The target was an anti-anti-sigma factor from a bacterium of the family Intrasporangiaceae, possibly a single domain of the full protein. The binding site lay on its helical surface and a neighbouring strand, and the binder was a nanobody (VHH).

Target sequence: MHDFSVGLSTDRGVAHVRLAGELDLAASDLFEPVVGQVLWLGVPRVWVELDRLWFCDVAGVRQLVDAYQRWREHGLAVGLRGARSPVRQVFTLTGHGHLLGVPSTDL

Starting nanobody: QVQLVESGGRLVQTGGSLRLSCAASGDISNILLTGWFRQAPGKEREFVAAIRKSDDSTYYADSVAGRFTISRDNAKNTVALQMNSLKPEDTAIYYCAALDYDSSRRVRDYWGQGTQVTVSS

Structure prediction before any mutation:
């Protein structure tokens, strides 16, 4: 059993997607529905909070990159923040480290 | 595979209240969210409110926050939208919608046929 959870809340036009635990292929059934829920909410901005994510593999990075791209395609401003060293390393090794530092929005 | 039926739309006065209901049937075991969208003439359909099946978390568009309340009935297969302090700009067709995720591994939308709400000045 993999420990993974995802929280979704909204506040003043911002969706907060909070990831915790292990993001890998097994997380897809919990994460993918939240990607769709964010699109329903009609907010202009999404923050993905990664500070409680202690593991992410290549499949996990792919899921986050796909969500990032899909939200951007629908006009949302998207940011990933709070990634810790192990997760940051996998993003870097897969060529996506640039997504972790700065929100993609023009606040 | 999921059928949604709205009811309760009618003409009401500004400042009035109205309760909409949405009954869900069919293969409803994988519904994640049920909610309401609305579409006024000449405008795009917009999100109004949703409730999550797993924990009853609620979400509201800013334009209705504090005036509308979404809830699930004891029947478990119905979702209600209590609309208070209605304004003419709330006039629209209100659609029940559900978000599903099951064996197809896709997020899928289901929509009702809509119920008309008209708020007169």
């Amino acid at each position: 059993m993999h420990d993974f959870s995802v929280g979704l809340s909204t506040d003043r036009g911002v969706a907060h997607v909070r990831l915790a635990g292990e993001l890998d292929l097994a997380a897809s059934d919990l994460f993918e529905p939240v990607v769709g829920q964010v699109l329903w909410l009609g907010v202009p901005r999404v923050w993905v909070e990664l500070d409680r994510l202690w593991f992410c593999d290549v499949a996990g990075v792919r899921q986050l990159v796909d969500a990032y791209q899909r939200w951007r395609e629908h006009g949302l401003a998207v940011g990933l923040r709070g990634a810790r060293s192990p997760v940051r390393q996998v993003f870097t090794l897969t060529g996506h480290g640039h997504l972790l530092g700065v929100p993609s929005t023009d606040l | 595979q999921v059928q949604l039926v709205e009811s309760g739309g009618r003409l009401v006065q500004t400042g009035g209240s109205l309760r909409l209901s949405c009954a869900a049937s069919g293969d409803i075991s994988n519904i994640l969210l049920t909610g309401w969208f609305r579409q006024a003439p000449g405008k795009e359909r917009e999100f109004v409110a949703a409730i999550r099946k797993s924990d009853d978390s609620t979400y509201y568009a800013d334009s209705v926050a504090g005036r509308f309340t979404i809830s699930r009935d004891n029947a478990k297969n119905t979702v209600a939208l209590q609309m208070n302090s209605l304004k003419p700009e709330d006039t629209a067709i209100y659609y029940c919608a559900a978000l599903d995720y099951d064996s197809s591994r896709r997020v899928r939308d289901y929509w009702g046929q809509g119920t008309q709400v008209t708020v007169s000045s």

All structures and binding outcomes described here came from computational prediction, and none was measured. Residues are numbered sequentially along each chain, not by an antibody scheme.

In the starting model, the target's Trp40 was surrounded by the binder's Leu33 (CDR1), Phe37 (framework), Ala97 and Leu99 (both CDR3), and hydrogen-bonded to its Asp109 (CDR3). The binder's Leu32 and Tyr101 lay against the target's Pro33, while its Phe47 and Tyr59 covered the target's Leu41. Each round modified the incumbent, the best design up to that point, and was compared with it.

## Round 1

L99F/R106K, both in CDR3, was predicted to weaken binding and was dropped. The binder's Leu99 had rested against the target's Gln37 and Trp40, whereas Arg106 had no lasting contact. The variant could not be placed reliably on the target, so neither the bulkier ring nor the exchange of basic residues could be singled out as the cause.

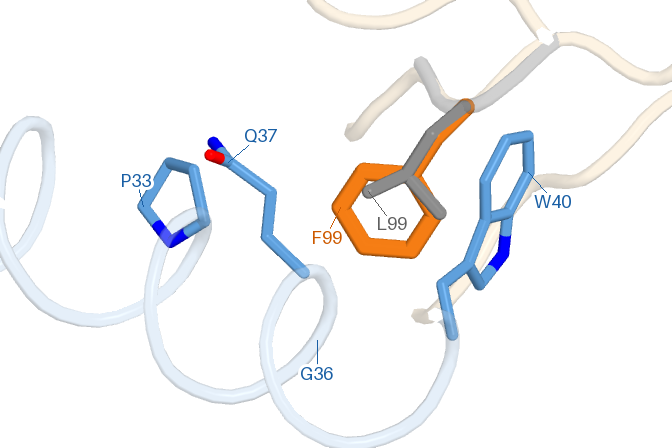
L99F overlaid on the earlier pose near the target's Pro33, Gly36, Gln37 and Trp40, with the old side chain gray, the new one orange and target residues blue. The close-ups each come from a single predicted structure, whose polar contacts are dashed; the text goes by what most predictions agree on, which may be fewer bonds.

## Round 2

With T34L/D100S, the modelled interface improved, and the variant became the incumbent. In CDR1, Thr34 had made no persistent contact, and its replacement just reached the target's Trp40. Position 100, in CDR3, engaged the target neither before nor after. A greasier side chain near the indole, or one less negative charge facing an acidic target, may have helped, but the two effects were not separated.

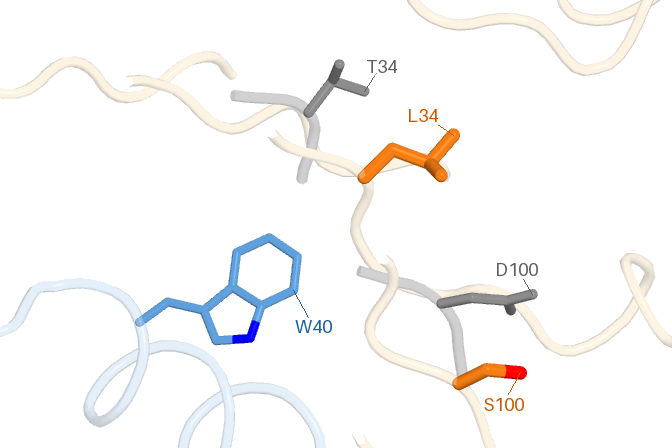
T34L/D100S with the target's Trp40.

## Round 3

L33I/A98M was expected to reduce affinity sharply and was discarded. The binder's Leu33 had fitted against the target's Gln37 and Trp40, and Ala98 in CDR3 had grazed Trp40. No dependable pose emerged. Isoleucine branches closer to the backbone than leucine, and methionine needs far more room than alanine, so either could have disturbed the fit around the indole.

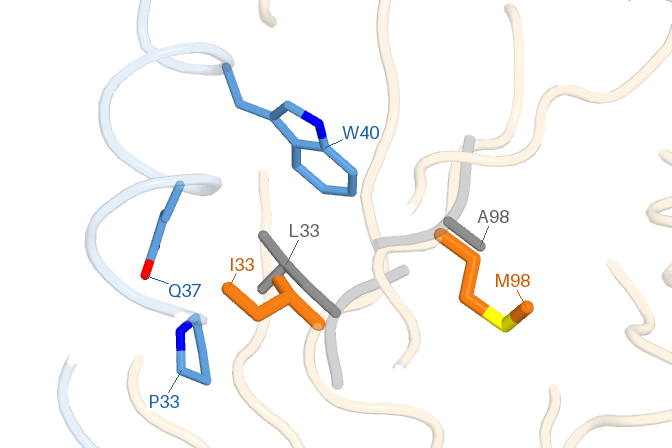
L33I/A98M with the target's Pro33, Gln37 and Trp40.

## Round 4

The CDR3 pair R106K/V107D was predicted to strengthen binding and was carried forward. The binder's Val107 had only brushed the target's Pro33, but Asp107 formed a salt bridge with the target's Arg70. Position 106 still held no regular contact. Elsewhere, the binder's Leu32 reached the target's Gln37 and its Asp62 met the target's Arg12, while framework Phe47 lost contact with Trp40. The new charge pair was the most plausible source of the gain, although V107D was not tested alone.

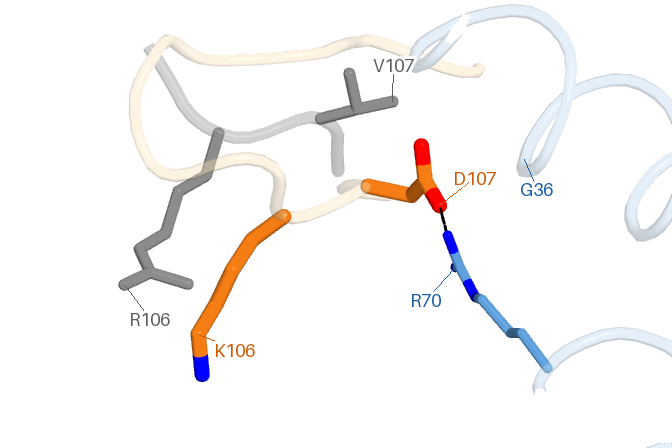
R106K/V107D with the target's Gly36 and Arg70, the old binder overlaid on the new pose.

## Round 5

The modelled interface deteriorated badly with G35N/R52Y, leaving the incumbent in place. Gly35 in CDR1 had lightly touched the target's Trp40, and Arg52 in CDR2 had skimmed the target's Leu8 and Gln37. The variant had no credible pose. A side chain added at position 35 may have taken space the indole needed, though a stiff aromatic ring at 52 could also have been responsible.

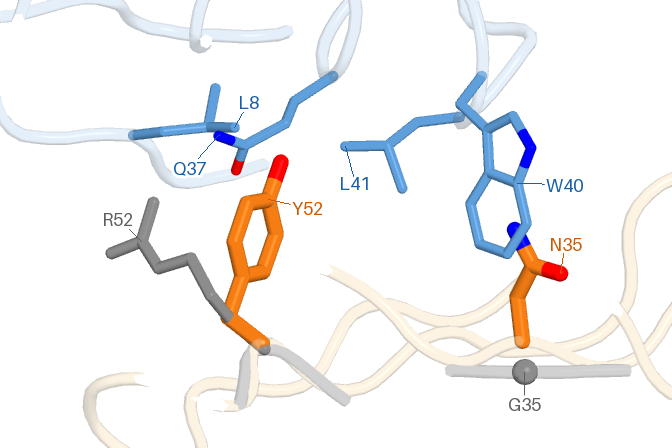
G35N/R52Y overlaid on the earlier pose near the target's Leu8, Gln37, Trp40 and Leu41.

## Round 6

L34Y, in CDR1, was expected to reduce affinity and was not kept. Tyrosine made the same marginal contact with the target's Trp40 as leucine had. The binder's Arg105 in CDR3 even gained a hydrogen bond to the target's Ser28 and a salt bridge to its Asp29. The contacts did not explain the loss, but this single substitution showed that leucine was preferred here.

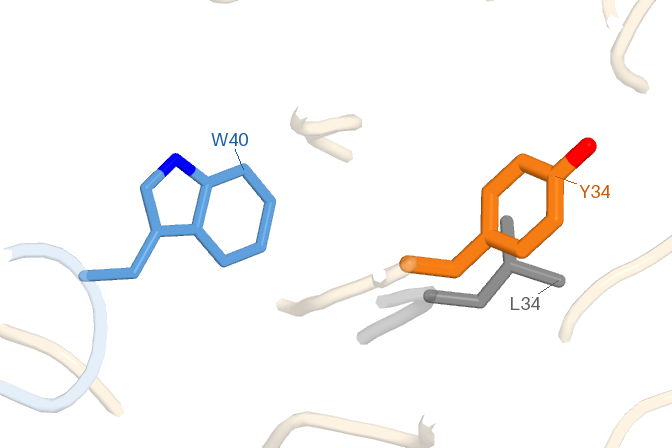
L34Y with the target's Trp40.

## Round 7

L34Y/R105G was predicted to weaken binding severely and was rejected. In the incumbent, the binder's Leu34 had scarcely met the target's Trp40 and Arg105 had no stable partner. The variant's placement was uncertain. It differed from the previous variant only by Gly105, so the further decline may have reflected the loss of the polar contacts that arginine made alongside Tyr34, or a floppier CDR3.

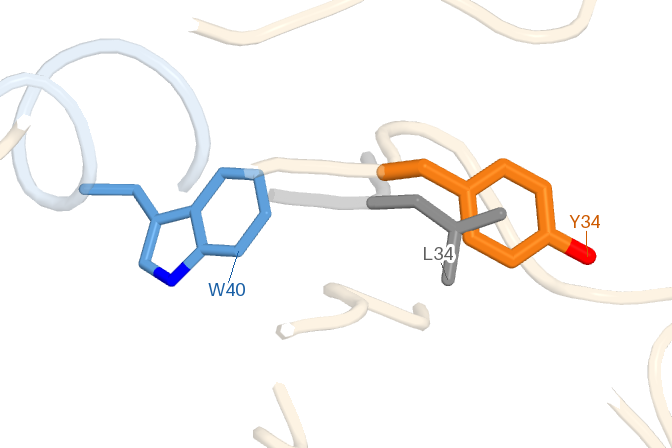
L34Y with the target's Trp40.

## Round 8

L32V/L99F left predicted affinity essentially unchanged, and the incumbent stayed. The smaller Val32 in CDR1 kept contact with the target's Gln37 but gave up Pro33. Phe99 retained the target's Gln37 and Trp40 and added Gly36. The binder's Phe47 returned to Trp40, and its Asp62 left the target's Arg12. Gains and losses may have cancelled. Phenylalanine could evidently fit at 99 in this background, so simple bulk was an unlikely explanation for round 1.

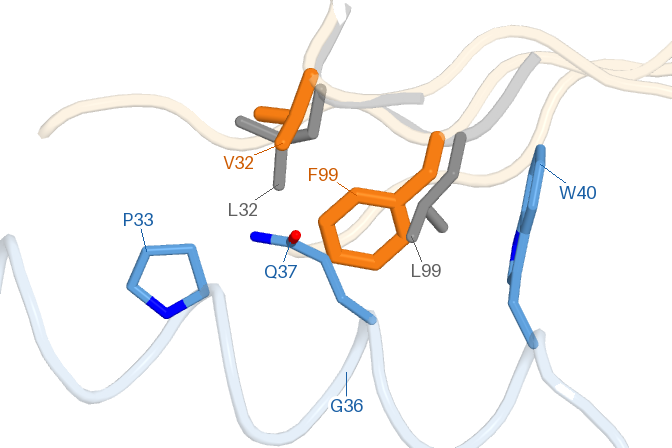
L32V/L99F with the target's Pro33, Gly36, Gln37 and Trp40.

## Round 9

A large drop in affinity was expected for L33H/D109E, which was set aside. It altered two binder residues touching the target's Trp40: Leu33, which also lay against Gln37, and the hydrogen-bonding Asp109. No trustworthy pose remained. Histidine would have made a hydrophobic contact more polar, and glutamate, despite keeping the charge, may have been too long to preserve the hydrogen bond.

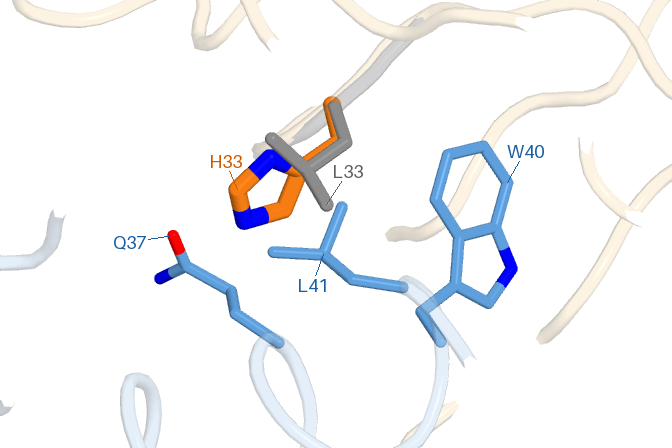
L33H overlaid on the earlier pose near the target's Gln37, Trp40 and Leu41.

## Round 10

L99K/S103R, in CDR3, was expected to enhance affinity and became the incumbent. Lys99 kept leucine's contacts with the target's Gln37 and Trp40 and added Gly36, presumably using the hydrocarbon part of its side chain. Ser103 had been unengaged, whereas Arg103 hydrogen-bonded to the target's Ser28 and formed a salt bridge with its Asp29. The binder's Phe47 regained Trp40, while its Leu32 and Asp62 lost the target's Gln37 and Arg12, respectively. Positive charge plausibly suited this acidic edge of the site, but the credit belonged to the pair.

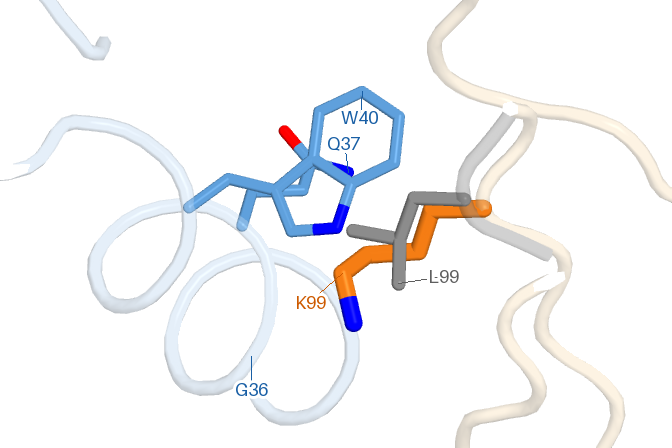
L99K with the target's Gly36, Gln37 and Trp40.

## Round 11

With K99F/R108K, the modelled interface was about as good as before, so Lys99 and Arg108 were retained. Phe99 covered the target's Gly36, Gln37 and Trp40, as lysine had, and also reached Pro33. Position 108 in CDR3 had no consistent contact with either side chain. The wider coverage brought no net benefit, and a positive charge at 99 appeared dispensable.

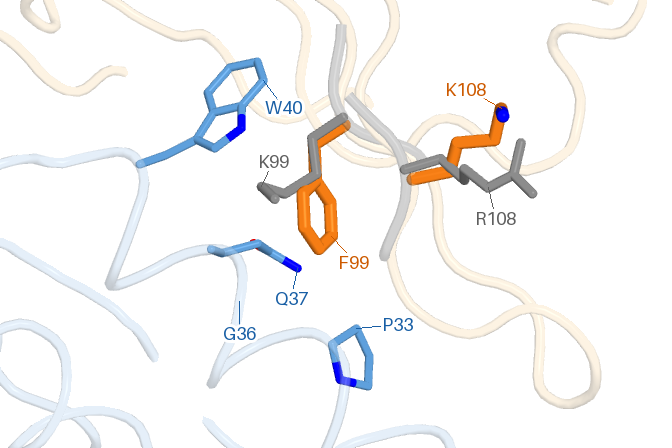
K99F/R108K with the target's Pro33, Gly36, Gln37 and Trp40.

## Round 12

L33W/K106R was predicted to weaken binding greatly and went no further. The binder's Leu33 had sat against the target's Gln37 and Trp40, and Lys106 by then formed a salt bridge with the target's Glu32. The variant found no convincing pose. Arginine could in principle have kept that charge pair, making crowding by the large Trp33 the likelier, though unproven, cause.

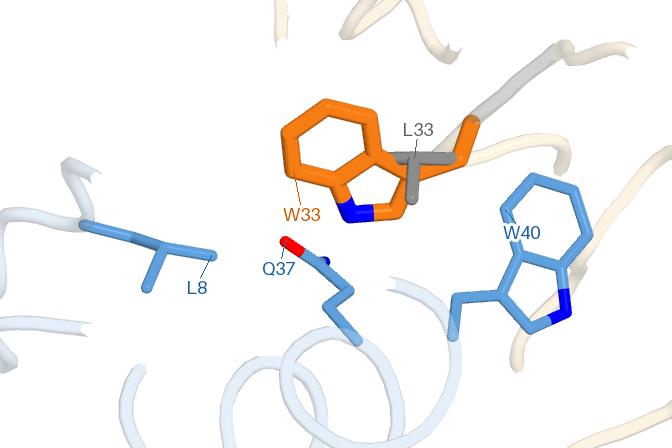
L33W overlaid on the earlier pose near the target's Leu8, Gln37 and Trp40.

## Round 13

L33R/A97I made the modelled interface deteriorate steeply and was abandoned. The binder's Leu33 and Ala97 had both lined the space around the target's Trp40, and the variant could not be positioned with confidence. A long charged chain and a larger branched one probably fitted that space poorly. Every replacement of Leu33 so far had brought a large predicted loss, though always alongside another substitution.

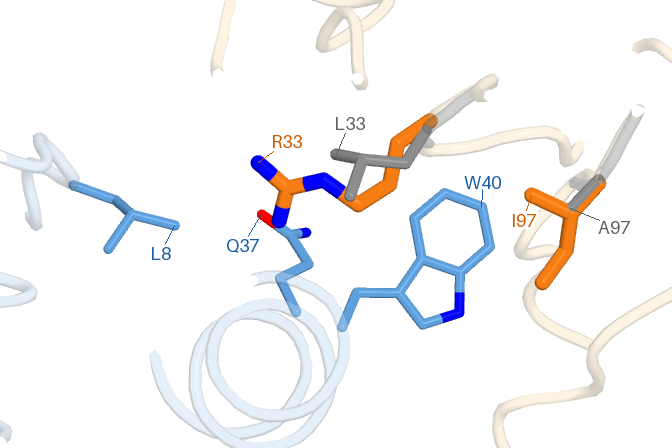
L33R/A97I overlaid on the earlier pose near the target's Leu8, Gln37 and Trp40.

## Round 14

For D107W/D109M, affinity was expected to fall substantially, and the incumbent stood. These CDR3 substitutions removed the carboxylates that had formed the salt bridge to the target's Arg70 and the hydrogen bond to its Trp40. No reliable pose was obtained. Neither hydrophobic replacement could reproduce those interactions, which suggested that at least one of the aspartates mattered.

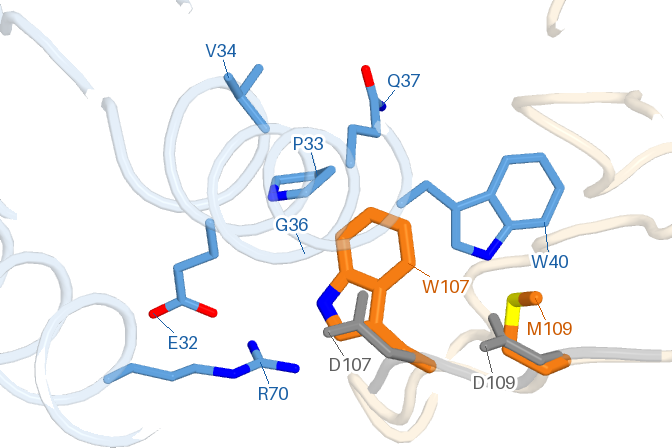
D107W/D109M overlaid on the earlier pose near the target's Pro33, Gly36, Gln37, Trp40 and Arg70.

## Round 15

R105S had no appreciable effect on predicted binding and was not adopted. Neither arginine nor serine held a sustained contact with the target. Unlike in round 7, the binder had Leu34, its Arg103 was available to the target's Asp29, and the replacement was less flexible than glycine. Any of these differences might have explained the tolerance.

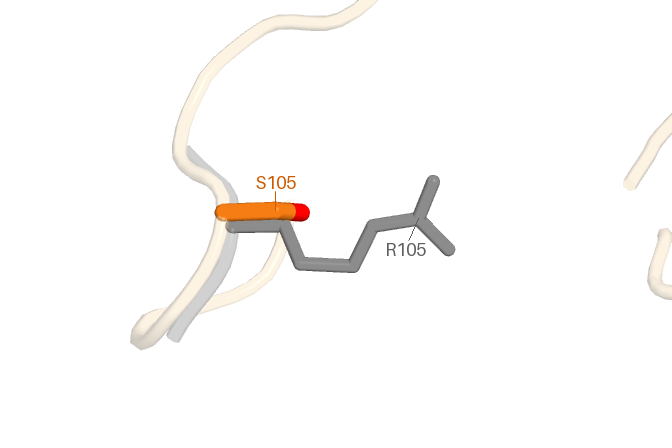
R105S, with no target residue near enough to be drawn.

## Round 16

K99H, in CDR3, was predicted to strengthen binding and became the incumbent. Histidine kept lysine's contacts with the target's Gly36 and Trp40 but let go of Gln37, and the pose shifted. The binder's Leu32 gained the target's Glu32, and its Leu33 spread onto the target's Pro33 and Gly36. In exchange, the binder's Tyr59 lost a hydrogen bond to the backbone of the target's Leu8, and its Tyr101 lost both Pro33 and a hydrogen bond to Glu32. The gain belonged to this one substitution, perhaps because the compact, polar ring let CDR1 settle more fully onto the helix.

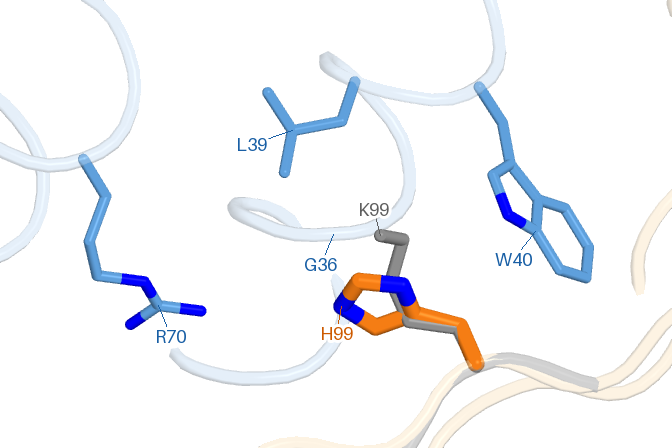
K99H with the target's Gly36, Leu39, Trp40 and Arg70, the old binder overlaid on the new pose.

## The resulting design

The round 16 variant was the best overall. It carried T34L/L99H/D100S/S103R/R106K/V107D, had a confidently modelled interface and was predicted to bind far more strongly than the starting nanobody.

Final nanobody: QVQLVESGGRLVQTGGSLRLSCAASGDISNILLLGWFRQAPGKEREFVAAIRKSDDSTYYADSVAGRFTISRDNAKNTVALQMNSLKPEDTAIYYCAAHSYDRSRKDRDYWGQGTQVTVSS

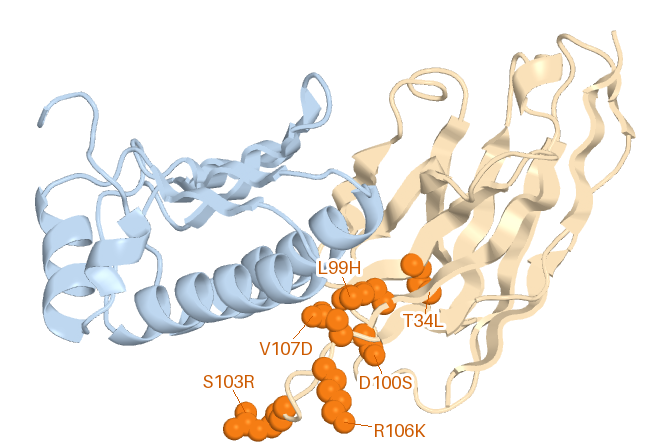
The whole final complex, with the target pale blue, the binder pale orange and side chains that differ from the start as orange spheres.

## What the predictions favoured

The predictions favoured a snug, largely hydrophobic pocket for the target's Trp40, built from the binder's Leu33, Phe37, Phe47, Ala50, Ala97 and His99, with Asp109 supplying a hydrogen bond. Position 99 accommodated several kinds of side chain, and histidine did best. Leucine was preferred to tyrosine at 34.

Around that core, the models favoured complementary polar groups. The binder's Asp107 paired with the target's Arg70, its Tyr101 and Arg105 engaged the target's Asp66, and its Tyr59 lay along the strand, hydrogen-bonding to the target's Thr10. The basic residues at 103, 105 and 106 found acidic partners in some models only, so they looked less like fixed anchors.

The changes to avoid were replacing the binder's Leu33, enlarging its Gly35, Ala97 or Ala98, and altering its Asp107 or Asp109. Each of these warnings rested on paired substitutions, so they marked a sensitive region without proving any one residue indispensable.